Client: My target is the CI repressor from Acetobacteraceae: MAYTTYMTHDPLKDVIAKVGGVSELAKHLRITSQAVSQWKKIPLNRLIEVERITGIDRTRLRPELAHLFRREESQP

My starting antibody Fv is: VH: EVQLLESGGDLIQPGGSLRLSCAASGVTISSSNMSWVRQAPGKGLEWVSIIWITGLTSYADSVKGRFTISRDNSKNTLYLQMHSLRAEDTAVYYCARTHKRMSFDVWGKGTTVTVSS VL: DIVMTQSPSFLSASVGDRVTITCRASQGIYFDLAWYQQKPGKAPKLLIQAASILQSGVPSRFSGSGSGTEFTLTISSLQPEDFATYYCQQHYAFPLTFGQGTKVEIK

Folding the sequences together gives this model.
Amino acid sequence: MAYTTYMTHDPLKDVIAKVGGVSELAKHLRITSQAVSQWKKIPLNRLIEVERITGIDRTRLRPELAHLFRREESQP
Amino acid sequence: EVQLLESGGDLIQPGGSLRLSCAASGVTISSSNMSWVRQAPGKGLEWVSIIWITGLTSYADSVKGRFTISRDNSKNTLYLQMHSLRAEDTAVYYCARTHKRMSFDVWGKGTTVTVSS
Amino acid sequence: DIVMTQSPSFLSASVGDRVTITCRASQGIYFDLAWYQQKPGKAPKLLIQAASILQSGVPSRFSGSGSGTEFTLTISSLQPEDFATYYCQQHYAFPLTFGQGTKVEIK
Repeated sequence: MAYTTYMTHDPLKDVIAKVGGVSELAKHLRITSQAVSQWKKIPLNRLIEVERITGIDRTRLRPELAHLFRREESQP
Repeated sequence: EVQLLESGGDLIQPGGSLRLSCAASGVTISSSNMSWVRQAPGKGLEWVSIIWITGLTSYADSVKGRFTISRDNSKNTLYLQMHSLRAEDTAVYYCARTHKRMSFDVWGKGTTVTVSS
Repeated sequence: DIVMTQSPSFLSASVGDRVTITCRASQGIYFDLAWYQQKPGKAPKLLIQAASILQSGVPSRFSGSGSGTEFTLTISSLQPEDFATYYCQQHYAFPLTFGQGTKVEIK
């Protein structure tokens, strides 16, 4: 049951926590904190960059679009 | 294989300064997240600082303003510059490769810093 | 800061026993938890990340489970080489934080 609570996840909130704040995410992406603060979801054009910085898989970042991602074989 | 080797640990008086080095092989430091993690004698582990793949840096509150993490990409070496050292900074300092998930998947052998009058 | 609390702090067990170590987070951390083994005089070794992902070269007797705030590390059949201190670490949010450790002694 506790699992379900954390599965109502907000990927943007998770990303912000991972990097230590809105300002920190904005610095990583080289955009303004105001721009990040206006996001409701991580923009599609930022998914690869956010995945690289945070290690959060793009299918978690935008789960509603997971069917559109063609997963490549994992490489070492 | 990735190997990390720390150096520069010493016995030093409170208020002193020290620079730790971590020589890396099998990884390009500039393409990895890299951290310092410390362990006081008989105590647990404490994350100290990270340099992210983006070049940004973050610090634990206990060291913020006193420690600076940096890297020299031409030498493939990570540094921790420590100032205003306190007895509480006494620890083994580990250099660690920081996985993109923010676990520590490769560790050096550690270098010992002792801050004592 | 997310406080990680391990129990027990000390554990004494016999070879062959099933050993369970618990780690609790002061807030939800999803699955973002790692386990480390540290033997005396050595650096920690990553065993598990993301609660249950066993790292390459780690014996299959080690397993991890849990999500949210409660996590376990299990050693299904304790071996003499498993005496060590075990640490959990949340990797959900900065600052990254560790549990206080669980020392496992073999009788």

What is the site?

Consultant: The heavy chain faces target Val19, His28 and Ile53, while the light chain covers Asp14, Ala17, Lys18 and Arg60. Antibody residues carry H: or L: and are numbered sequentially along each chain; target residues have no prefix. All structures and binding changes here are computed, not measured.

Client: What does H:K100T/H:M102Q/L:G28Y/L:F94W do?

Consultant: H:Lys100 rests on Gly55, H:Met102 grazes Lys18 and Ile53, L:Gly28 has no steady contact, and L:Phe94 meets Ala17 and Lys18. The predicted effect is strongly negative. No reliable pose emerges to explain it, and the starting design remains the parent.

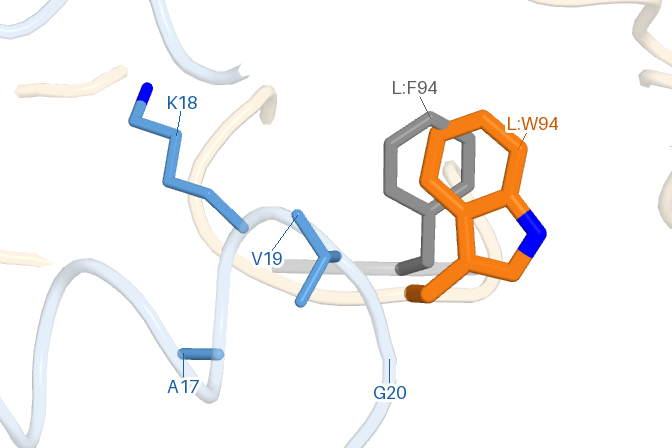
L:F94W near Ala17 and Lys18, with the old side chain gray, the new one orange and target residues blue. Only one of the repeated predictions is pictured each time, with dashes for its possible hydrogen bonds; the text follows the consensus of the predictions, so the two can differ.

Client: And H:L56V/L:F31Y?

Consultant: H:Leu56 lies against Lys27 and His28; L:Phe31 brushes Met7. The pair is predicted to improve binding and is carried forward. The smaller valine keeps both contacts, and tyrosine grazes Tyr6 and Arg60. L:Phe94 gains Val19, while heavy-chain packing on Arg52 and Ile53 lessens. The antibody may settle differently, but neither mutation can be credited alone.

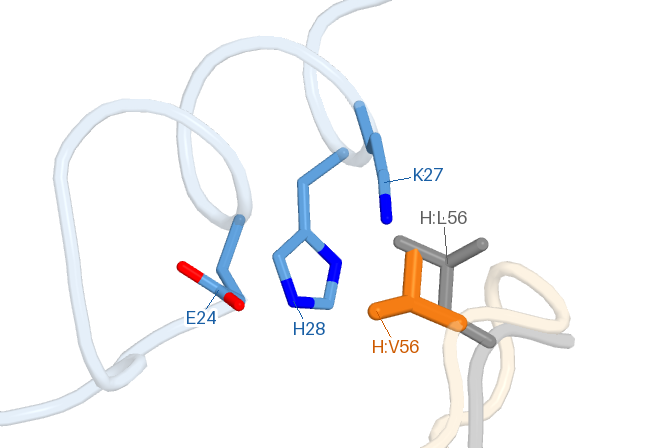
H:L56V beside Glu24, Lys27 and His28.

Client: What about L:F94L?

Consultant: The phenylalanine touches Lys18 and Val19 and shares a backbone hydrogen bond with Ala17. This variant is expected to be a stronger binder and becomes the parent. Leucine keeps the bond and sits against Val19 and Gly20, where a branched side chain probably fits better than a ring. H:Trp52 regains Ile53 and L:Tyr31 leans on Arg60, although L:Asp32 loses its salt bridge to Lys18.

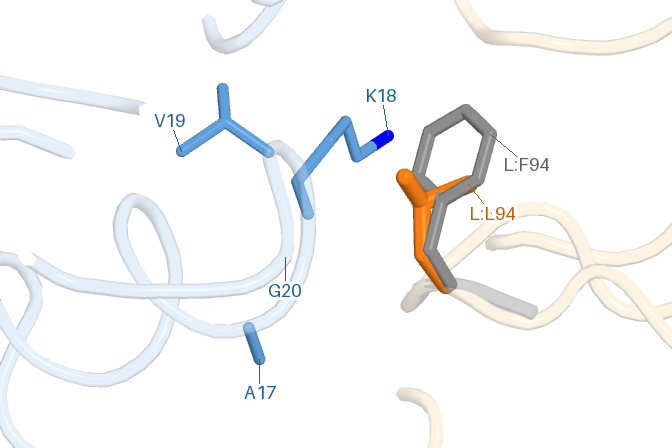
L:F94L beside Ala17, Val19 and Gly20.

Client: Next is H:N33H/H:K100G/H:M102L/L:Y92F.

Consultant: H:Asn33 lacks a steady partner, H:Lys100 touches Gly55, H:Met102 touches Lys18, and L:Tyr92 hydrogen-bonds to Asp14. The step is predicted to boost binding, so all four mutations join the parent. H:His33 hydrogen-bonds to the Ile53 backbone, and H:Gly100 bonds backbone to backbone with Gly55. H:Leu102 still meets Lys18, and L:Phe92 lies against Asp14 without the hydrogen bond. The new bonds plausibly help, with glycine allowing a close approach, though no mutation is isolated.

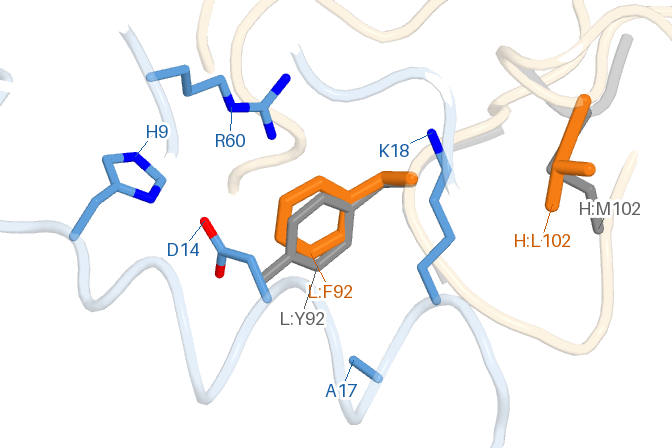
L:Y92F and H:M102L with Asp14, Ala17 and Lys18.

Client: How does H:T54P/L:Y30H/L:F92M/L:L94F fare?

Consultant: H:Thr54 hydrogen-bonds to His28, L:Tyr30 covers His9 and Arg60, L:Phe92 meets Asp14, and L:Leu94 meets Val19 and Gly20. The set is predicted to impair binding severely, and no dependable pose is found. Proline removes the threonine hydroxyl and L:L94F reverses an earlier gain; either could contribute.

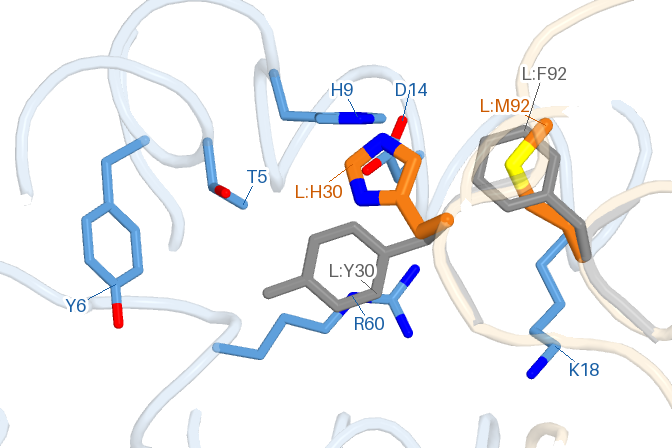
L:Y30H/L:F92M laid onto the parent's pose near His9, Asp14 and Arg60.

Client: And H:G100S/L:Y30E/L:F92L/L:L94N?

Consultant: This replaces the glycine bonded to Gly55 and the same three light-chain packing residues. It is expected to be a much weaker binder. Serine loses the Gly55 bond, glutamate approaches the like-charged Asp14, and L:Leu92 and L:Asn94 give up packing. L:Asp32 also trades the parent's Arg60 salt bridge for Lys18. Repulsion and looser packing are likely causes.

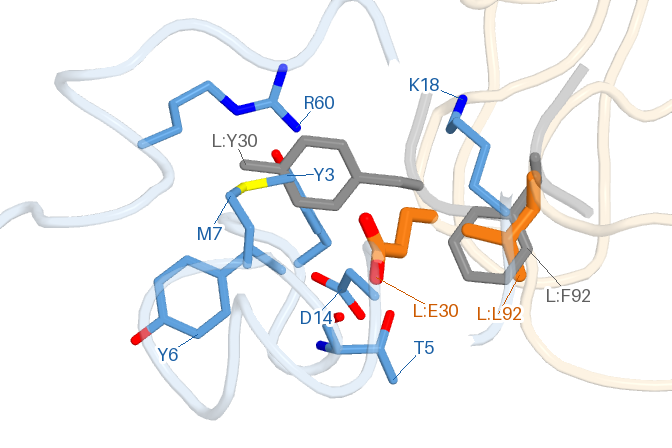
L:Y30E/L:F92L with Asp14, Lys18 and Arg60.

Client: What about L:H91E?

Consultant: The histidine's backbone hydrogen-bonds to Lys18. The predicted effect is neutral, so the parent stays. Glutamate keeps that bond, which presumably needs no particular side chain. Lys18 gains contacts with H:Trp52 and L:Asp32 but loses its bond to H:Arg101.

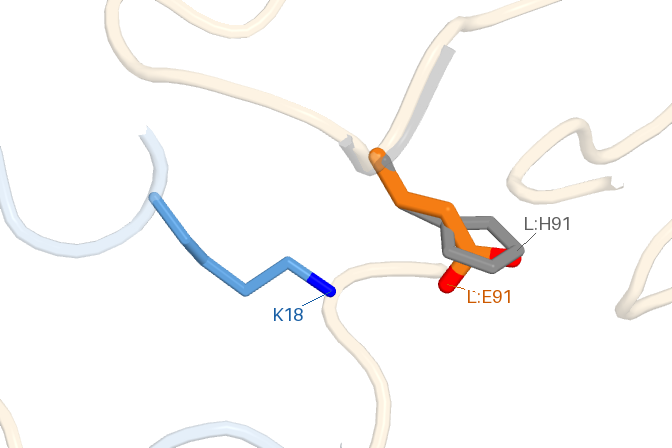
L:H91E beside Lys18.

Client: And H:V56P/H:L102Y/L:Y30A/L:A93K?

Consultant: H:Val56 touches Lys27 and His28, H:Leu102 touches Lys18, L:Tyr30 covers His9 and Arg60, and L:Ala93 meets Ala17. This step is predicted to diminish binding greatly. H:Tyr102 adds a bond to the Ile53 backbone, but L:Ala30 only grazes Met7, the Arg60 salt bridge goes, and packing by H:Trp52 and H:Thr54 thins. Those losses probably outweigh the gain.

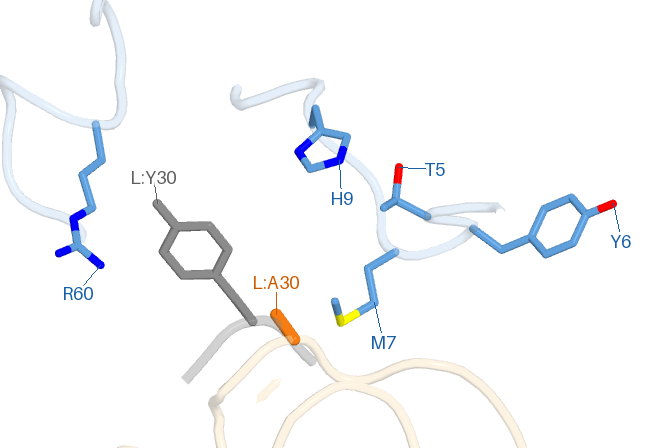
L:Y30A near Met7, His9 and Arg60.

Client: What happens with H:I29V/H:S31D?

Consultant: Neither original residue steadily touches the target. Predicted binding is about the same, and the parent stays. The replacements also lack steady contacts, which likely explains it.

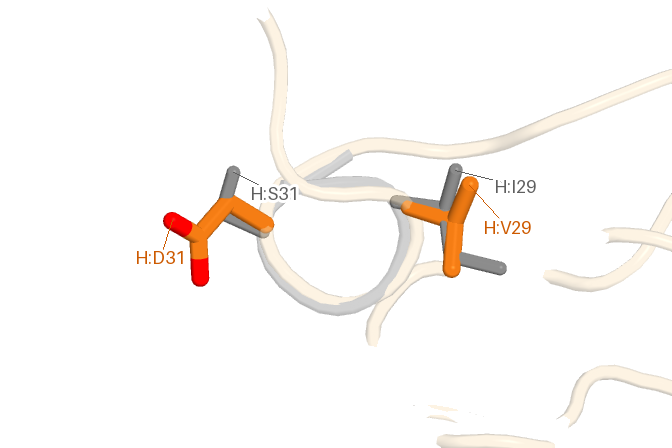
H:I29V/H:S31D, with no target residue close enough to draw.

Client: Then H:L102D/L:F92D/L:A93D/L:L94R?

Consultant: These nonpolar residues rest on Lys18, Asp14, Ala17 and Val19, respectively. The predicted effect is heavily negative, with no trustworthy pose. Burying several charges, one potentially beside the like-charged Asp14, may be too costly.

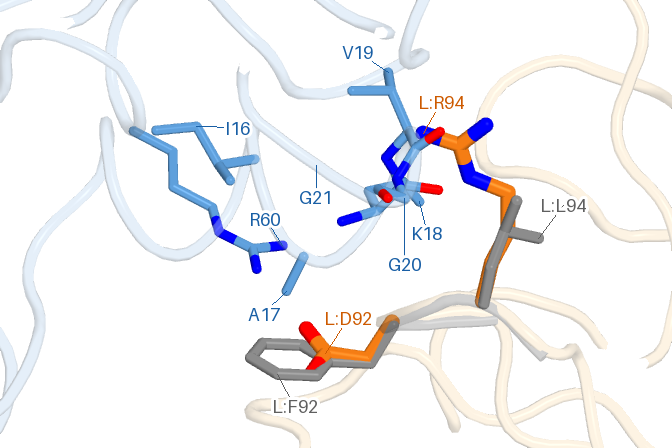
L:L94R/L:F92D laid onto the parent's pose near Ala17, Lys18 and Val19.

Client: And H:R101Y/L:Y31Q/L:D32W/L:L94E?

Consultant: The H:Arg101 backbone bonds to Lys18, L:Tyr31 skims Arg60, L:Asp32 pairs with Arg60, and L:Leu94 covers Val19 and Gly20. The variant is expected to be a far weaker binder. Its placement is uncertain, but tryptophan cannot form the salt bridge, and glutamate may suit the nonpolar patch poorly.

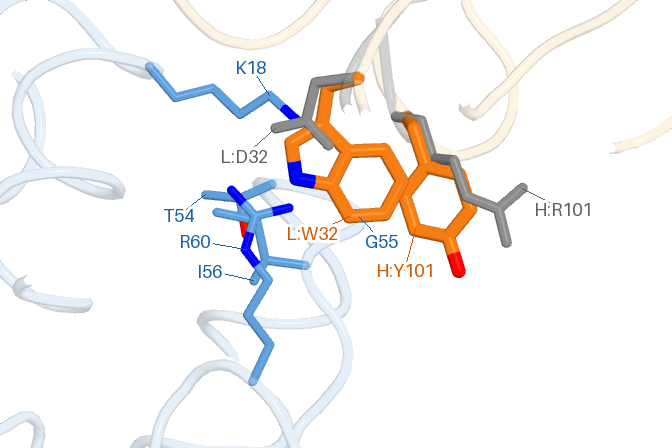
H:R101Y/L:D32W laid onto the parent's pose near Lys18 and Arg60.

Client: What does H:T98S do?

Consultant: The threonine has no lasting target contact. Predicted binding hardly moves, and the parent is retained. Serine makes none either, yet the backbone bonds from H:Gly100 and H:Arg101 disappear while H:Trp52 gains Lys18, suggesting neither bond is indispensable.

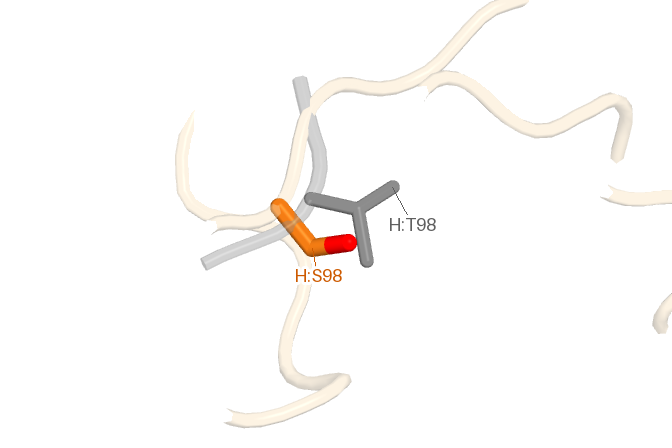
H:T98S, with no target residue near enough to show.

Client: How about H:W52H/H:R101Y/L:D32W/L:A93L?

Consultant: H:Trp52 spans Val19, His28 and Ile53; the others engage Lys18, Arg60 and Ala17, respectively. The combination is predicted to impair binding sharply and yields no credible pose. H:R101Y/L:D32W now appears in two poor variants, making it suspect, though other mutations accompany it both times.

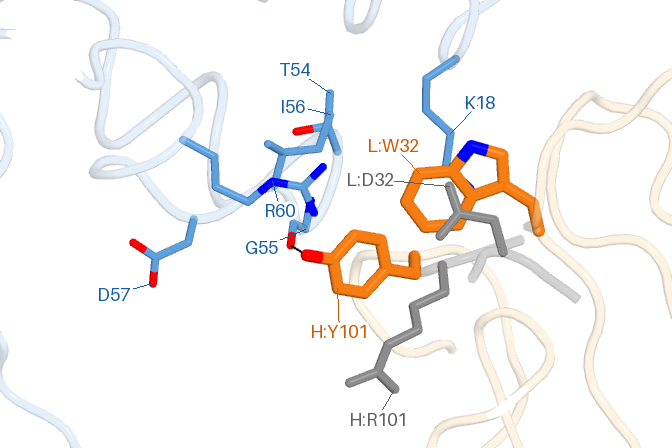
H:R101Y/L:D32W with Lys18, Asp57 and Arg60.

Client: And H:S31D/L:H91E?

Consultant: H:Ser31 has no steady partner, and L:His91 bonds to Lys18. The predicted effect is negligible, so neither mutation is kept. Aspartate gains no contact and glutamate preserves the backbone bond, consistent with both positions being tolerant.

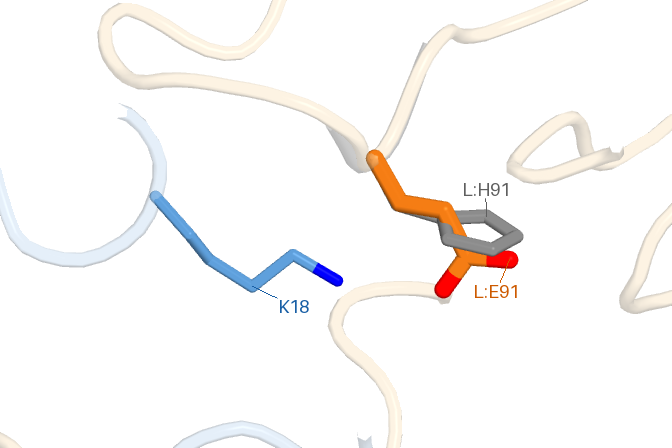
L:H91E next to Lys18.

Client: What about H:T54W/H:G100I/L:Y31D/L:A93Y?

Consultant: H:Thr54 bonds to His28 and H:Gly100 to Gly55, while L:Tyr31 brushes Arg60 and L:Ala93 meets Ala17. These mutations are predicted to diminish binding drastically. No pose is reliable, but three small interface residues become bulky, so crowding is plausible.

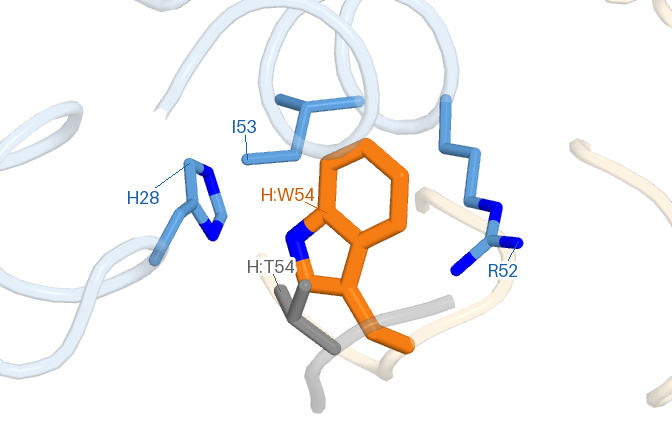
H:T54W near His28, Arg52 and Ile53.

Client: And H:V56P/H:S58T/L:F92V/L:L94G?

Consultant: H:Val56 meets Lys27 and His28, H:Ser58 skims Val19, L:Phe92 touches Asp14, and L:Leu94 covers Val19 and Gly20. A much weaker binder is expected. The heavy-chain replacements keep their contacts, though H:Thr54 loses packing against His28. L:Val92 leaves Asp14, and L:Gly94 retains only the Ala17 backbone bond. The smaller side chains probably leave this surface underfilled.

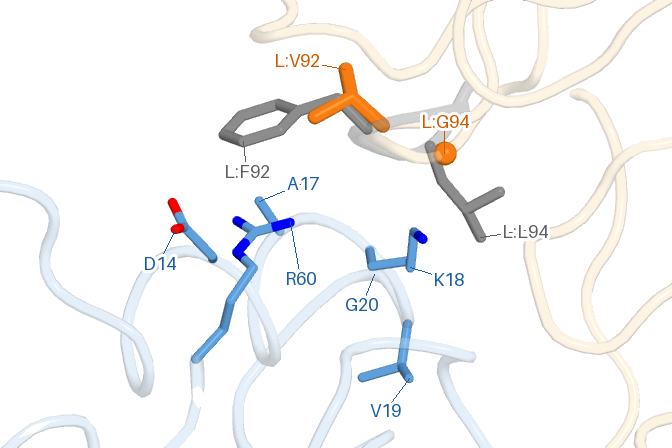
L:L94G/L:F92V with Asp14, Ala17, Val19 and Gly20.

Client: What about H:I29V alone?

Consultant: The isoleucine makes no consistent target contact. Binding is predicted to stay level, and the parent stands. Valine makes none either, so trimming a methyl group here apparently matters little.

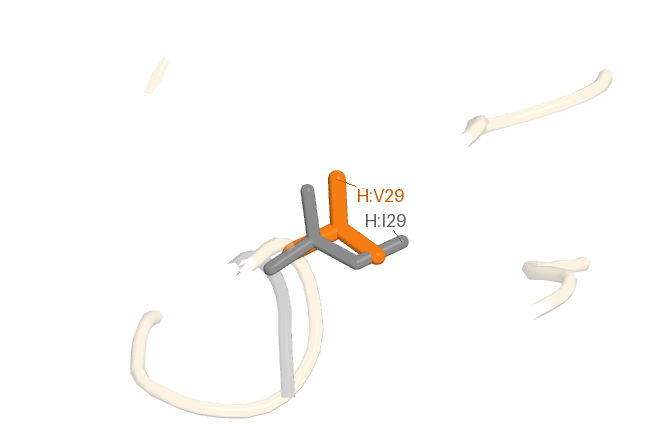
H:I29V, with no target residue within drawing range.

Client: And H:W52F?

Consultant: The tryptophan lies against Val19, His28 and Ile53. The predicted effect is roughly neutral, and tryptophan stays. Phenylalanine loses Val19 but holds the other two, so a smaller aromatic ring seems sufficient.

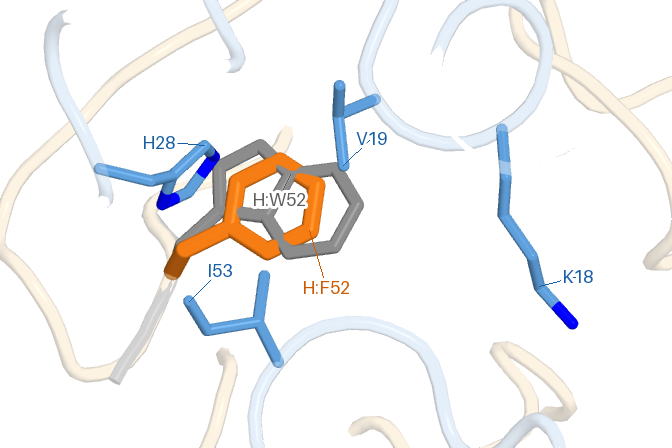
H:W52F among Val19, His28 and Ile53.

Client: Which design is best overall?

Consultant: The one carrying H:N33H/H:L56V/H:K100G/H:M102L and L:F31Y/L:Y92F/L:F94L, which is expected to be a far stronger binder than the start and has a confidently predicted interface.

Its sequence is: VH: EVQLLESGGDLIQPGGSLRLSCAASGVTISSSHMSWVRQAPGKGLEWVSIIWITGVTSYADSVKGRFTISRDNSKNTLYLQMHSLRAEDTAVYYCARTHGRLSFDVWGKGTTVTVSS VL: DIVMTQSPSFLSASVGDRVTITCRASQGIYYDLAWYQQKPGKAPKLLIQAASILQSGVPSRFSGSGSGTEFTLTISSLQPEDFATYYCQQHFALPLTFGQGTKVEIK

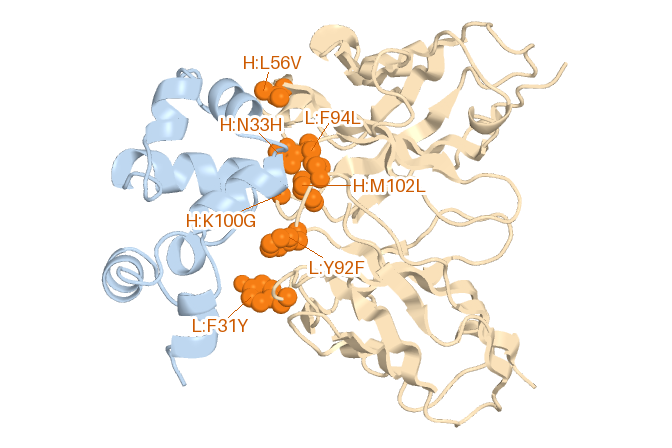
The final complex, with the target pale blue, the binder pale orange and mutated side chains as orange spheres.

Client: So what does this target want from a binder?

Consultant: The predictions favor snug, mostly uncharged packing around backbone hydrogen bonds. The clearest preference is L:Leu94 over phenylalanine against Val19 and Gly20. Grouped mutations suggest aromatic L:Tyr30 by His9 and Arg60, aromatic L:Phe92 by Asp14, small L:Ala93 on Ala17, and acidic L:Asp32 facing Arg60.

On the heavy chain, they favor H:His33 bonding to Ile53, tryptophan or phenylalanine at H:52, compact H:Thr54 and H:Val56 by His28, H:Gly100 against Gly55, and nonpolar H:Leu102 along Lys18. They disfavor combinations that shrink the light-chain packing residues, enlarge the small contact residues, or put charges in place of the nonpolar ones.